Biochemist: A tyrosine in one of the target's loops is surrounded by side chains from our starting minibinder. The target is a bacterial CoA-binding domain-containing protein.

Target sequence: MVTEYSDILKKAKSIAIIGCSANKYRTSYHIASYLKENGYLILPVNPKYDEVLGVRCYDKMADIPEKYPVDIVDIFRNSEYTADMVRQVVDWVGKNGQKPVVWTQMDVSSEEAEALAGEAGLPYVRNECIMVQHERLL

Starting binder: MKFFEEIILLLLEASPDPKSRRKLMKFLNKYEDAIERAEEKGKSEEDYEEIVEKFEEQFEKLLELLEKNGDGSGSGNIFDFFFFFLLNIFSQ

Structural biologist: That is the target's Y25. Binder helices 2 and 3 gather around it and its neighbour R26, while helix 1 lies along the target's M106, C129 and V132. All structures and binding effects here are computed, and only experiments could confirm them. Each step mutates the best binder so far, the incumbent, and is compared with it.

Biochemist: The first step is I35S/V52I. What do those residues touch?

Structural biologist: Both rest against the target's Y25, and I35 also meets R26. The pair is predicted to be very harmful, leaving no reliable binding arrangement. Serine may strip away nonpolar cover, or isoleucine may crowd the ring.

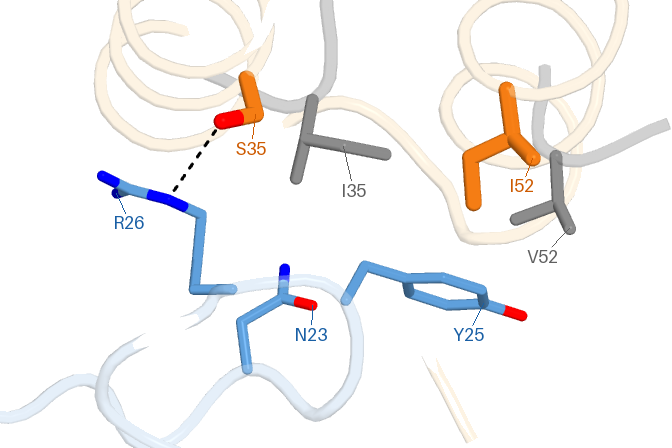
I35S/V52I near target N23, Y25 and R26, with old side chains gray, new ones orange and target residues blue. The close-ups each come from a single predicted structure, whose polar contacts are dashed; some don't hold up in repeat predictions, and the text doesn't count them.

Biochemist: What about I35V/Y48F?

Structural biologist: Binder Y48 hydrogen-bonds to the target's N23 and, like I35, leans on Y25. The modelled interaction is essentially unchanged, so the incumbent stays. Valine keeps isoleucine's contacts, and phenylalanine still meets Y25 but loses the hydrogen bond, suggesting that the hydroxyl is dispensable.

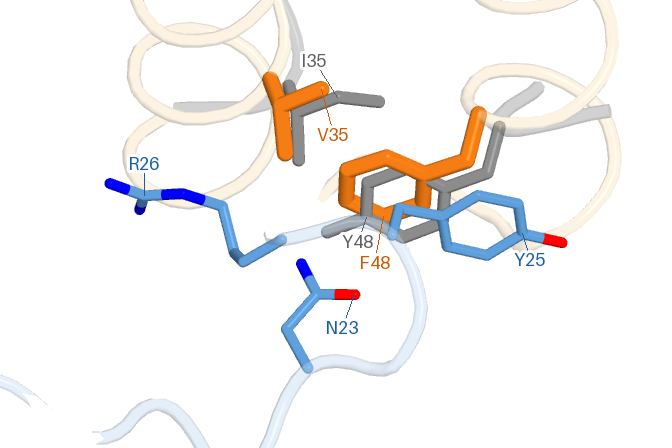
I35V/Y48F beside target N23, Y25 and R26.

Biochemist: And Y31W?

Structural biologist: Binder Y31 hydrogen-bonds to the backbone of the target's Y25. Tryptophan is predicted to be harmful. It keeps that bond and adds contact with Y25, but binder E39 and E49 lose hydrogen bonds to the target's Y49 and Y25, respectively. Perhaps the larger ring unsettles its surroundings.

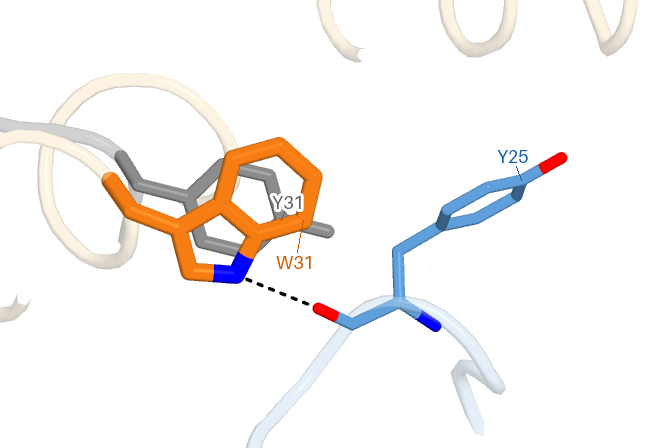
Y31W next to target Y25.

Biochemist: How does I35V/E39S/E45R/E49L fare?

Structural biologist: Besides I35, this replaces three glutamates. E39 pairs with the target's R26 and bonds to Y49, E45 pairs with its K24, and both E45 and E49 hydrogen-bond to Y25. The modelled interaction gets much weaker, with no dependable placement. Since I35V was tolerated earlier, I suspect the loss of acids facing a positively charged loop.

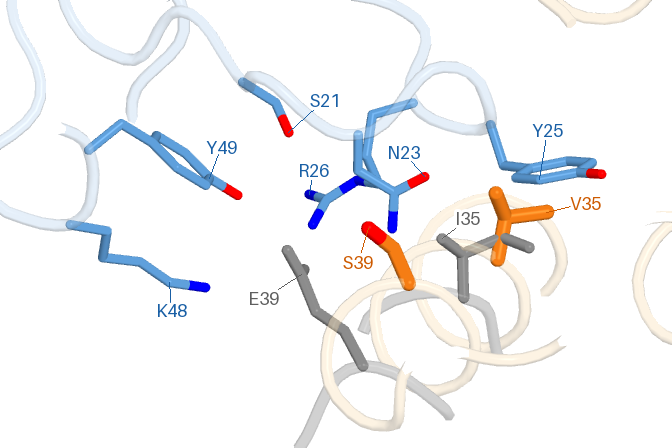
E39S and I35V, laid onto the earlier design's pose, near target S21, N23, Y25, R26, K48 and Y49.

Biochemist: What does E50K do?

Structural biologist: E50, in binder helix 3, has no lasting contact with the target. Reversing its charge is predicted to be harmless but brings no gain. Lysine makes no steady contact either, which probably explains it.

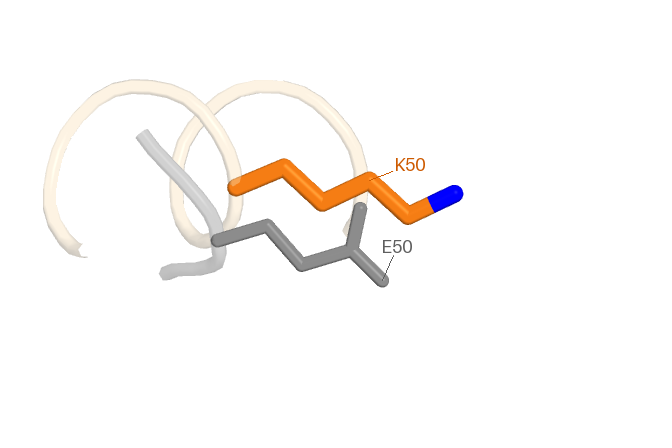
E50K, with no target residue close enough to draw.

Biochemist: And A14N, in helix 1?

Structural biologist: The alanine also lacks a steady partner. This mutation is predicted to be helpful, and it enters the incumbent. Asparagine just reaches the target's R136, and binder R21 gains a salt bridge to the target's D107. An amide can accept hydrogen bonds from arginine, which may contribute.

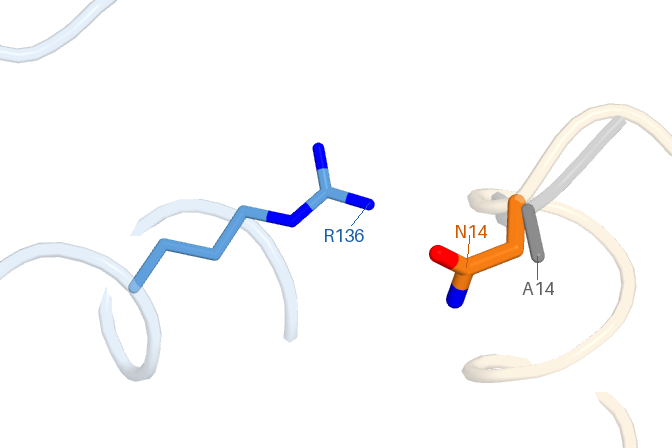
A14N beside target R136.

Biochemist: Next comes F3T/E5L.

Structural biologist: F3, in the binder's opening loop, has no stable contact, while E5 hydrogen-bonds to the target's T27. The modelled interaction gets stronger, and both mutations carry forward. Threonine grazes the target's H30, leucine brushes Y25 and T27, and binder M1 lets go of H30 and M131. Such light contacts explain little, and neither mutation can be credited alone.

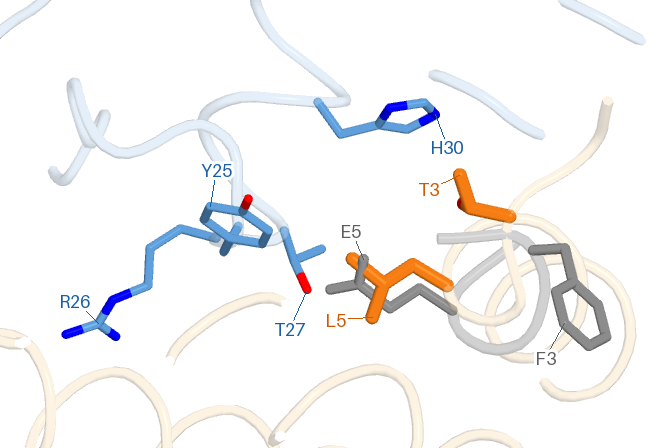
F3T/E5L near target Y25, R26, T27 and H30.

Biochemist: What happens with E6D?

Structural biologist: In the incumbent, E6 hydrogen-bonds to the target's H30, touches M131 and sits near the like-charged E135. Shortening it is predicted to be harmless, though it is not adopted. Aspartate loses M131 but keeps the bond to H30, so either acid seems to serve.

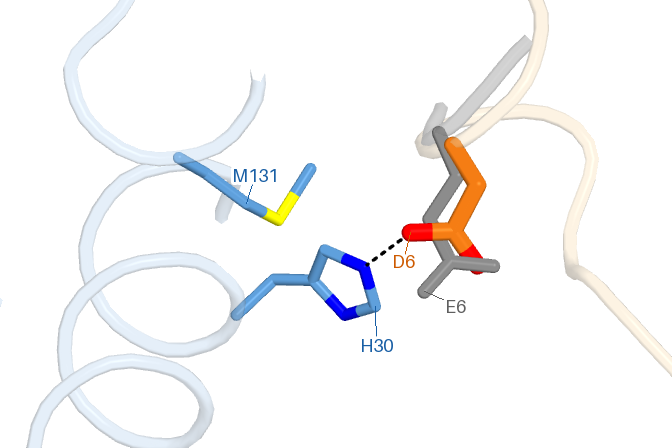
E6D with target H30 and M131.

Biochemist: And L12E?

Structural biologist: Binder L12 lies against the target's M106. With glutamate, the modelled interaction gets weaker. The new side chain hardly reaches M106, and binder E13 loses touch with it too. A carboxylate is probably a poor partner for a greasy methionine.

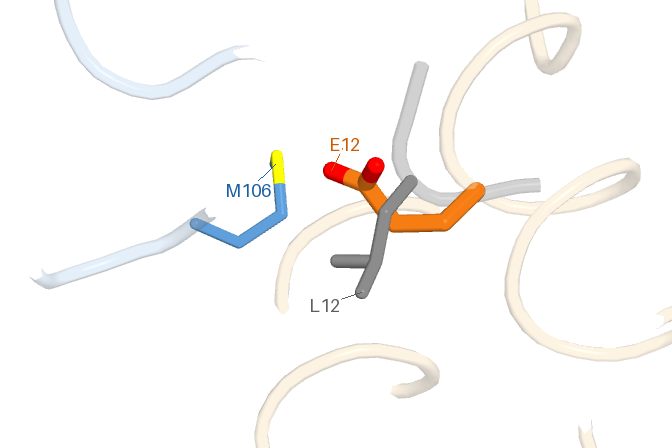
L12E beside target M106.

Biochemist: What about N14W/E45Q?

Structural biologist: N14 now hydrogen-bonds to the target's R136, while E45 has its salt bridge to K24 and its bond to Y25. Together the mutations are predicted to be harmful. Tryptophan only skims the target's V132 and R136, and glutamine merely rests against Y25. Both sites lose polar bonds, so either could be responsible.

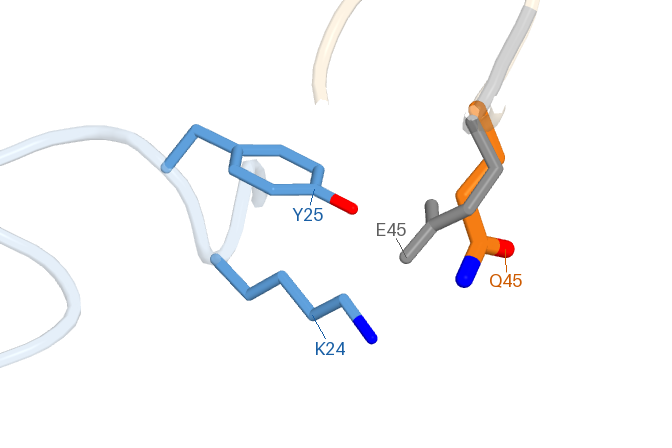
E45Q near target K24 and Y25.

Biochemist: E13 sits near the target's E128, another acid. What does E13K do?

Structural biologist: E13 also hydrogen-bonds to the target's C129 backbone and Q133, and touches M106 and V132. The modelled interaction gets far weaker. Lysine loses both bonds and makes only glancing contact with the target's V132 and E135. It cannot accept hydrogen bonds as a carboxylate does, and those apparently outweigh any repulsion from E128.

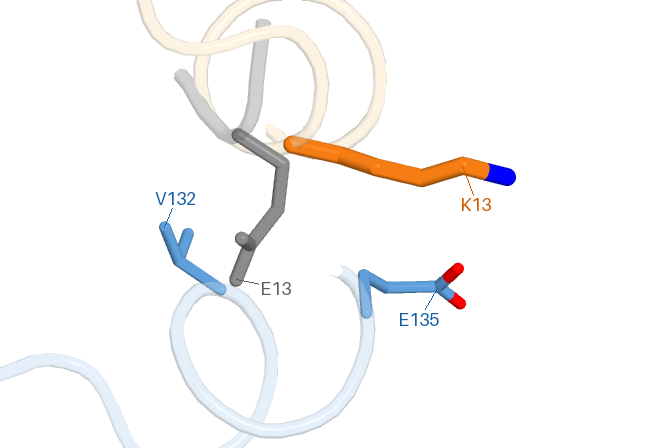
E13K near target V132 and E135, with the old binder laid onto the new pose.

Biochemist: Then E6D/R21K/E32D/E45D, which preserves every charge?

Structural biologist: E6 bonds to the target's H30, R21 now grazes M106 and N127, E32 pairs with R26 and bonds to T27, and E45 holds K24 and Y25. The set is predicted to be helpful, giving a new incumbent. D6 and D32 retain their polar bonds, K21 brushes M106, and D45 loses its salt bridge and hydrogen bond. Binder L5 and L9 gain contact with the target's H30 and M131, respectively, while E39 trades R26 for Y49. Shorter side chains may let the surfaces settle together, but no single mutation earns the credit, and E6D alone was neutral.

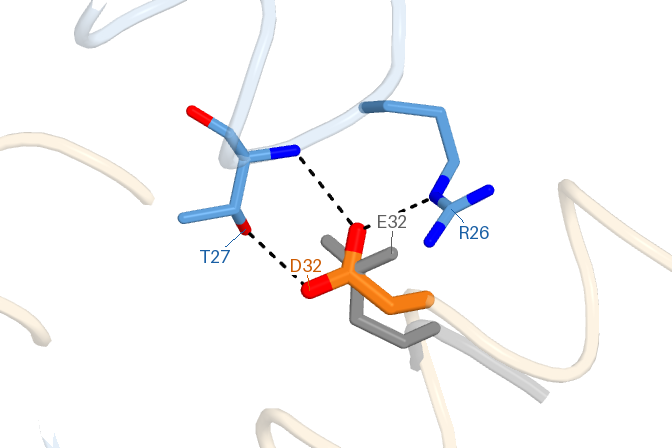
E32D beside target R26 and T27.

Biochemist: How about Y48H?

Structural biologist: Binder Y48 still bonds to the target's N23 and touches Y25. The modelled interaction holds steady, and so does the incumbent. Histidine maintains both contacts. Given the earlier phenylalanine, a ring against Y25 may be all this position needs.

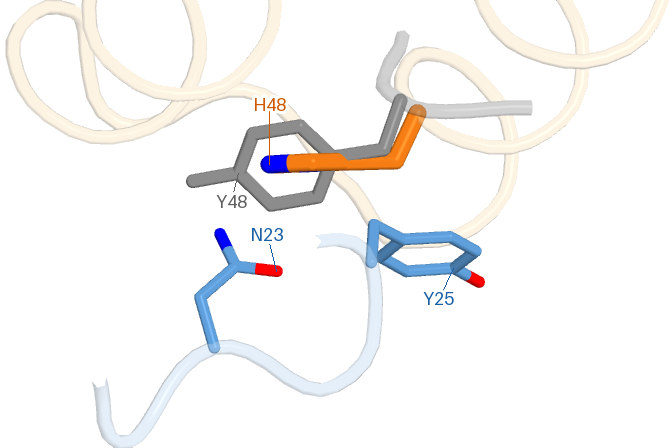
Y48H with target N23 and Y25.

Biochemist: And Y31V/V52Q?

Structural biologist: Both binder residues lie against the target's Y25, with Y31 also bonding to its backbone. This step is predicted to be very harmful. Valine loses contact, glutamine still touches Y25, and the binder shifts, pulling L9 off the target's T27, I31 and C129. The missing tyrosine is a plausible cause, though a polar residue at 52 could also hurt.

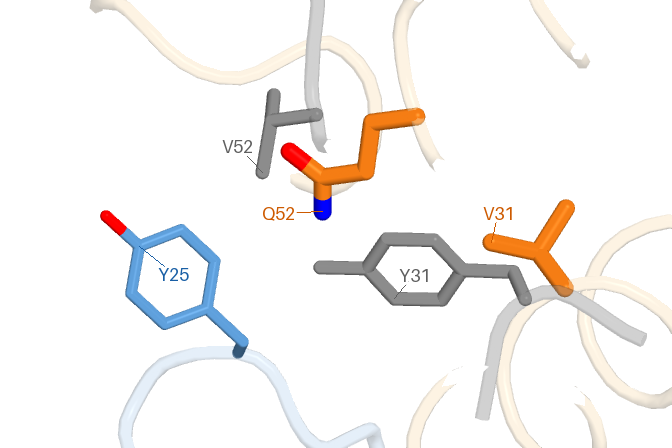
Y31V/V52Q around target Y25.

Biochemist: What comes of E36D/E50K?

Structural biologist: E36 lightly touches the target's R26 and K48, and E50 stays clear. The pair is predicted to be harmless, without displacing the incumbent. D36 forms a salt bridge with R26 and K50 stays clear, while binder N29 loses a hydrogen bond to the target's D107. Gains and losses may cancel.

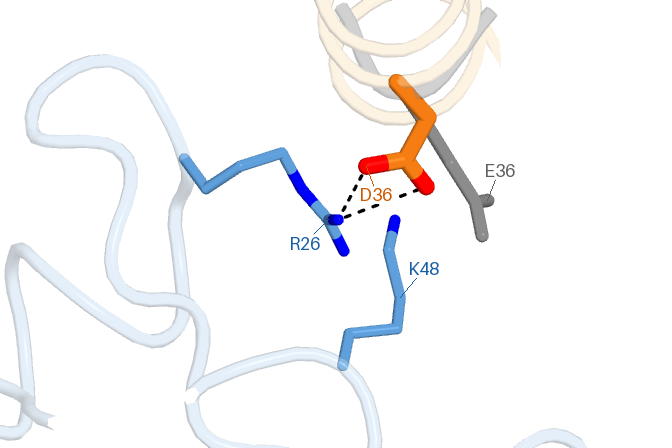
E36D near target R26 and K48.

Biochemist: And L10I?

Structural biologist: By now L10 only brushes the target's V132. There is no real change in the modelled interaction, and leucine stays. Isoleucine grazes the target's V132 and E135, so this looks like an edge position that tolerates either shape.

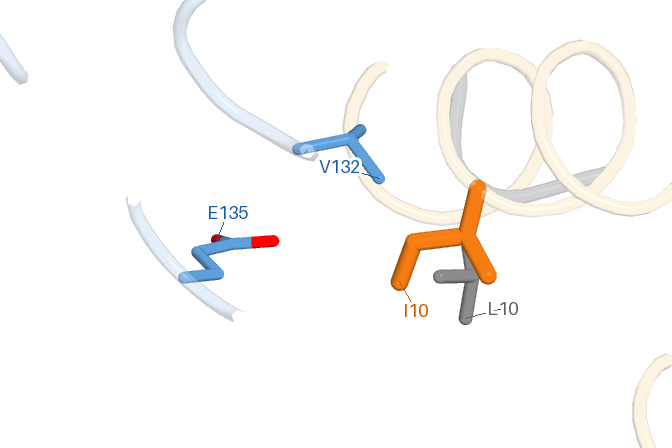
L10I beside target V132 and E135.

Biochemist: What about L5F/L12V/Y31E/D45N?

Structural biologist: L5 rests on the target's H30 and L12 on M106, while Y31 holds Y25 and D45 skims it. The modelled interaction gets much weaker. F5 spreads across the target's T27, H30, I31 and M131, but displaces binder L9 from T27 and I31, or at least coincides with its retreat. V12 moves from M106 to V132, N45 meets Y25, and E31 loses the backbone bond. Earlier replacements at 12 and 31 make those suspects, though neither is isolated here.

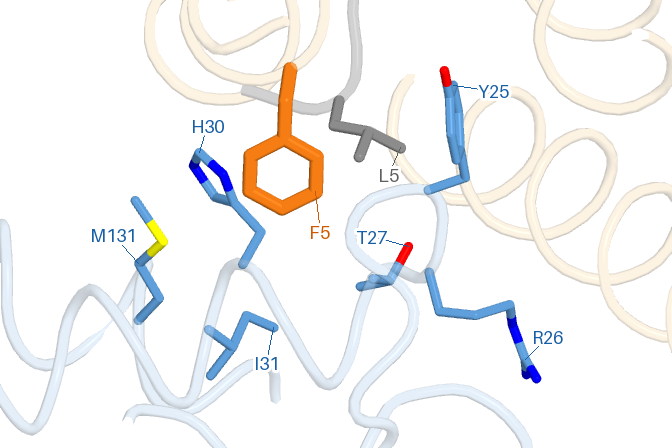
L5F among target Y25, R26, T27, H30, I31 and M131.

Biochemist: Which design comes out best overall?

Structural biologist: The one carrying F3T/E5L/E6D/A14N/R21K/E32D/E45D. Its predicted binding is much stronger than the starting design's, and its interface is modelled with confidence.

Final binder: MKTFLDIILLLLENSPDPKSKRKLMKFLNKYDDAIERAEEKGKSDEDYEEIVEKFEEQFEKLLELLEKNGDGSGSGNIFDFFFFFLLNIFSQ

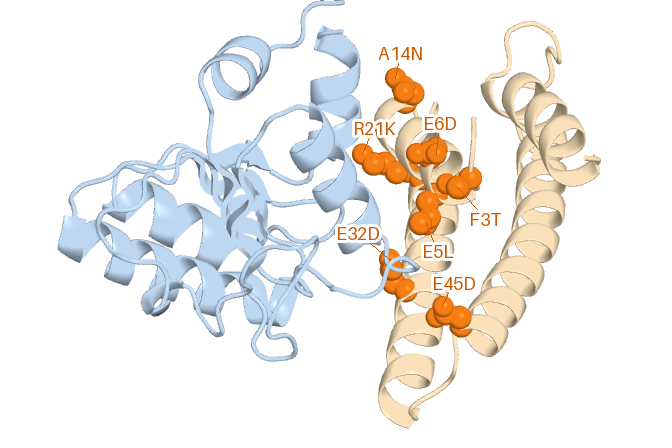
The final complex, with the target pale blue, the binder pale orange and side chains that differ from the start as orange spheres.

Biochemist: So what does this target want from a binder?

Structural biologist: The predictions favor enclosing the target's Y25, with tyrosine at binder position 31, nonpolar side chains at 35 and 52, a ring at 48 and a hydrogen-bonding glutamate at 49. They also favor acids along that loop, with binder D32 engaging the target's R26 and T27, and binder E39 reaching its Y49.

On helix 1, they favor glutamate at 13 for the target's C129 backbone and Q133, asparagine at 14 for R136, and an acid at 6 for H30. Leucines at 5, 9 and 12 cover the target's H30, M131 and M106, respectively. Positions 10 and 50 tolerated the substitutions tried.

The predictions argue against lysine at 13, glutamate at 12, replacing Y31, or removing several acids around the loop at once. Extra contacts alone do not guarantee stronger predicted binding, especially when established hydrogen bonds are lost in exchange.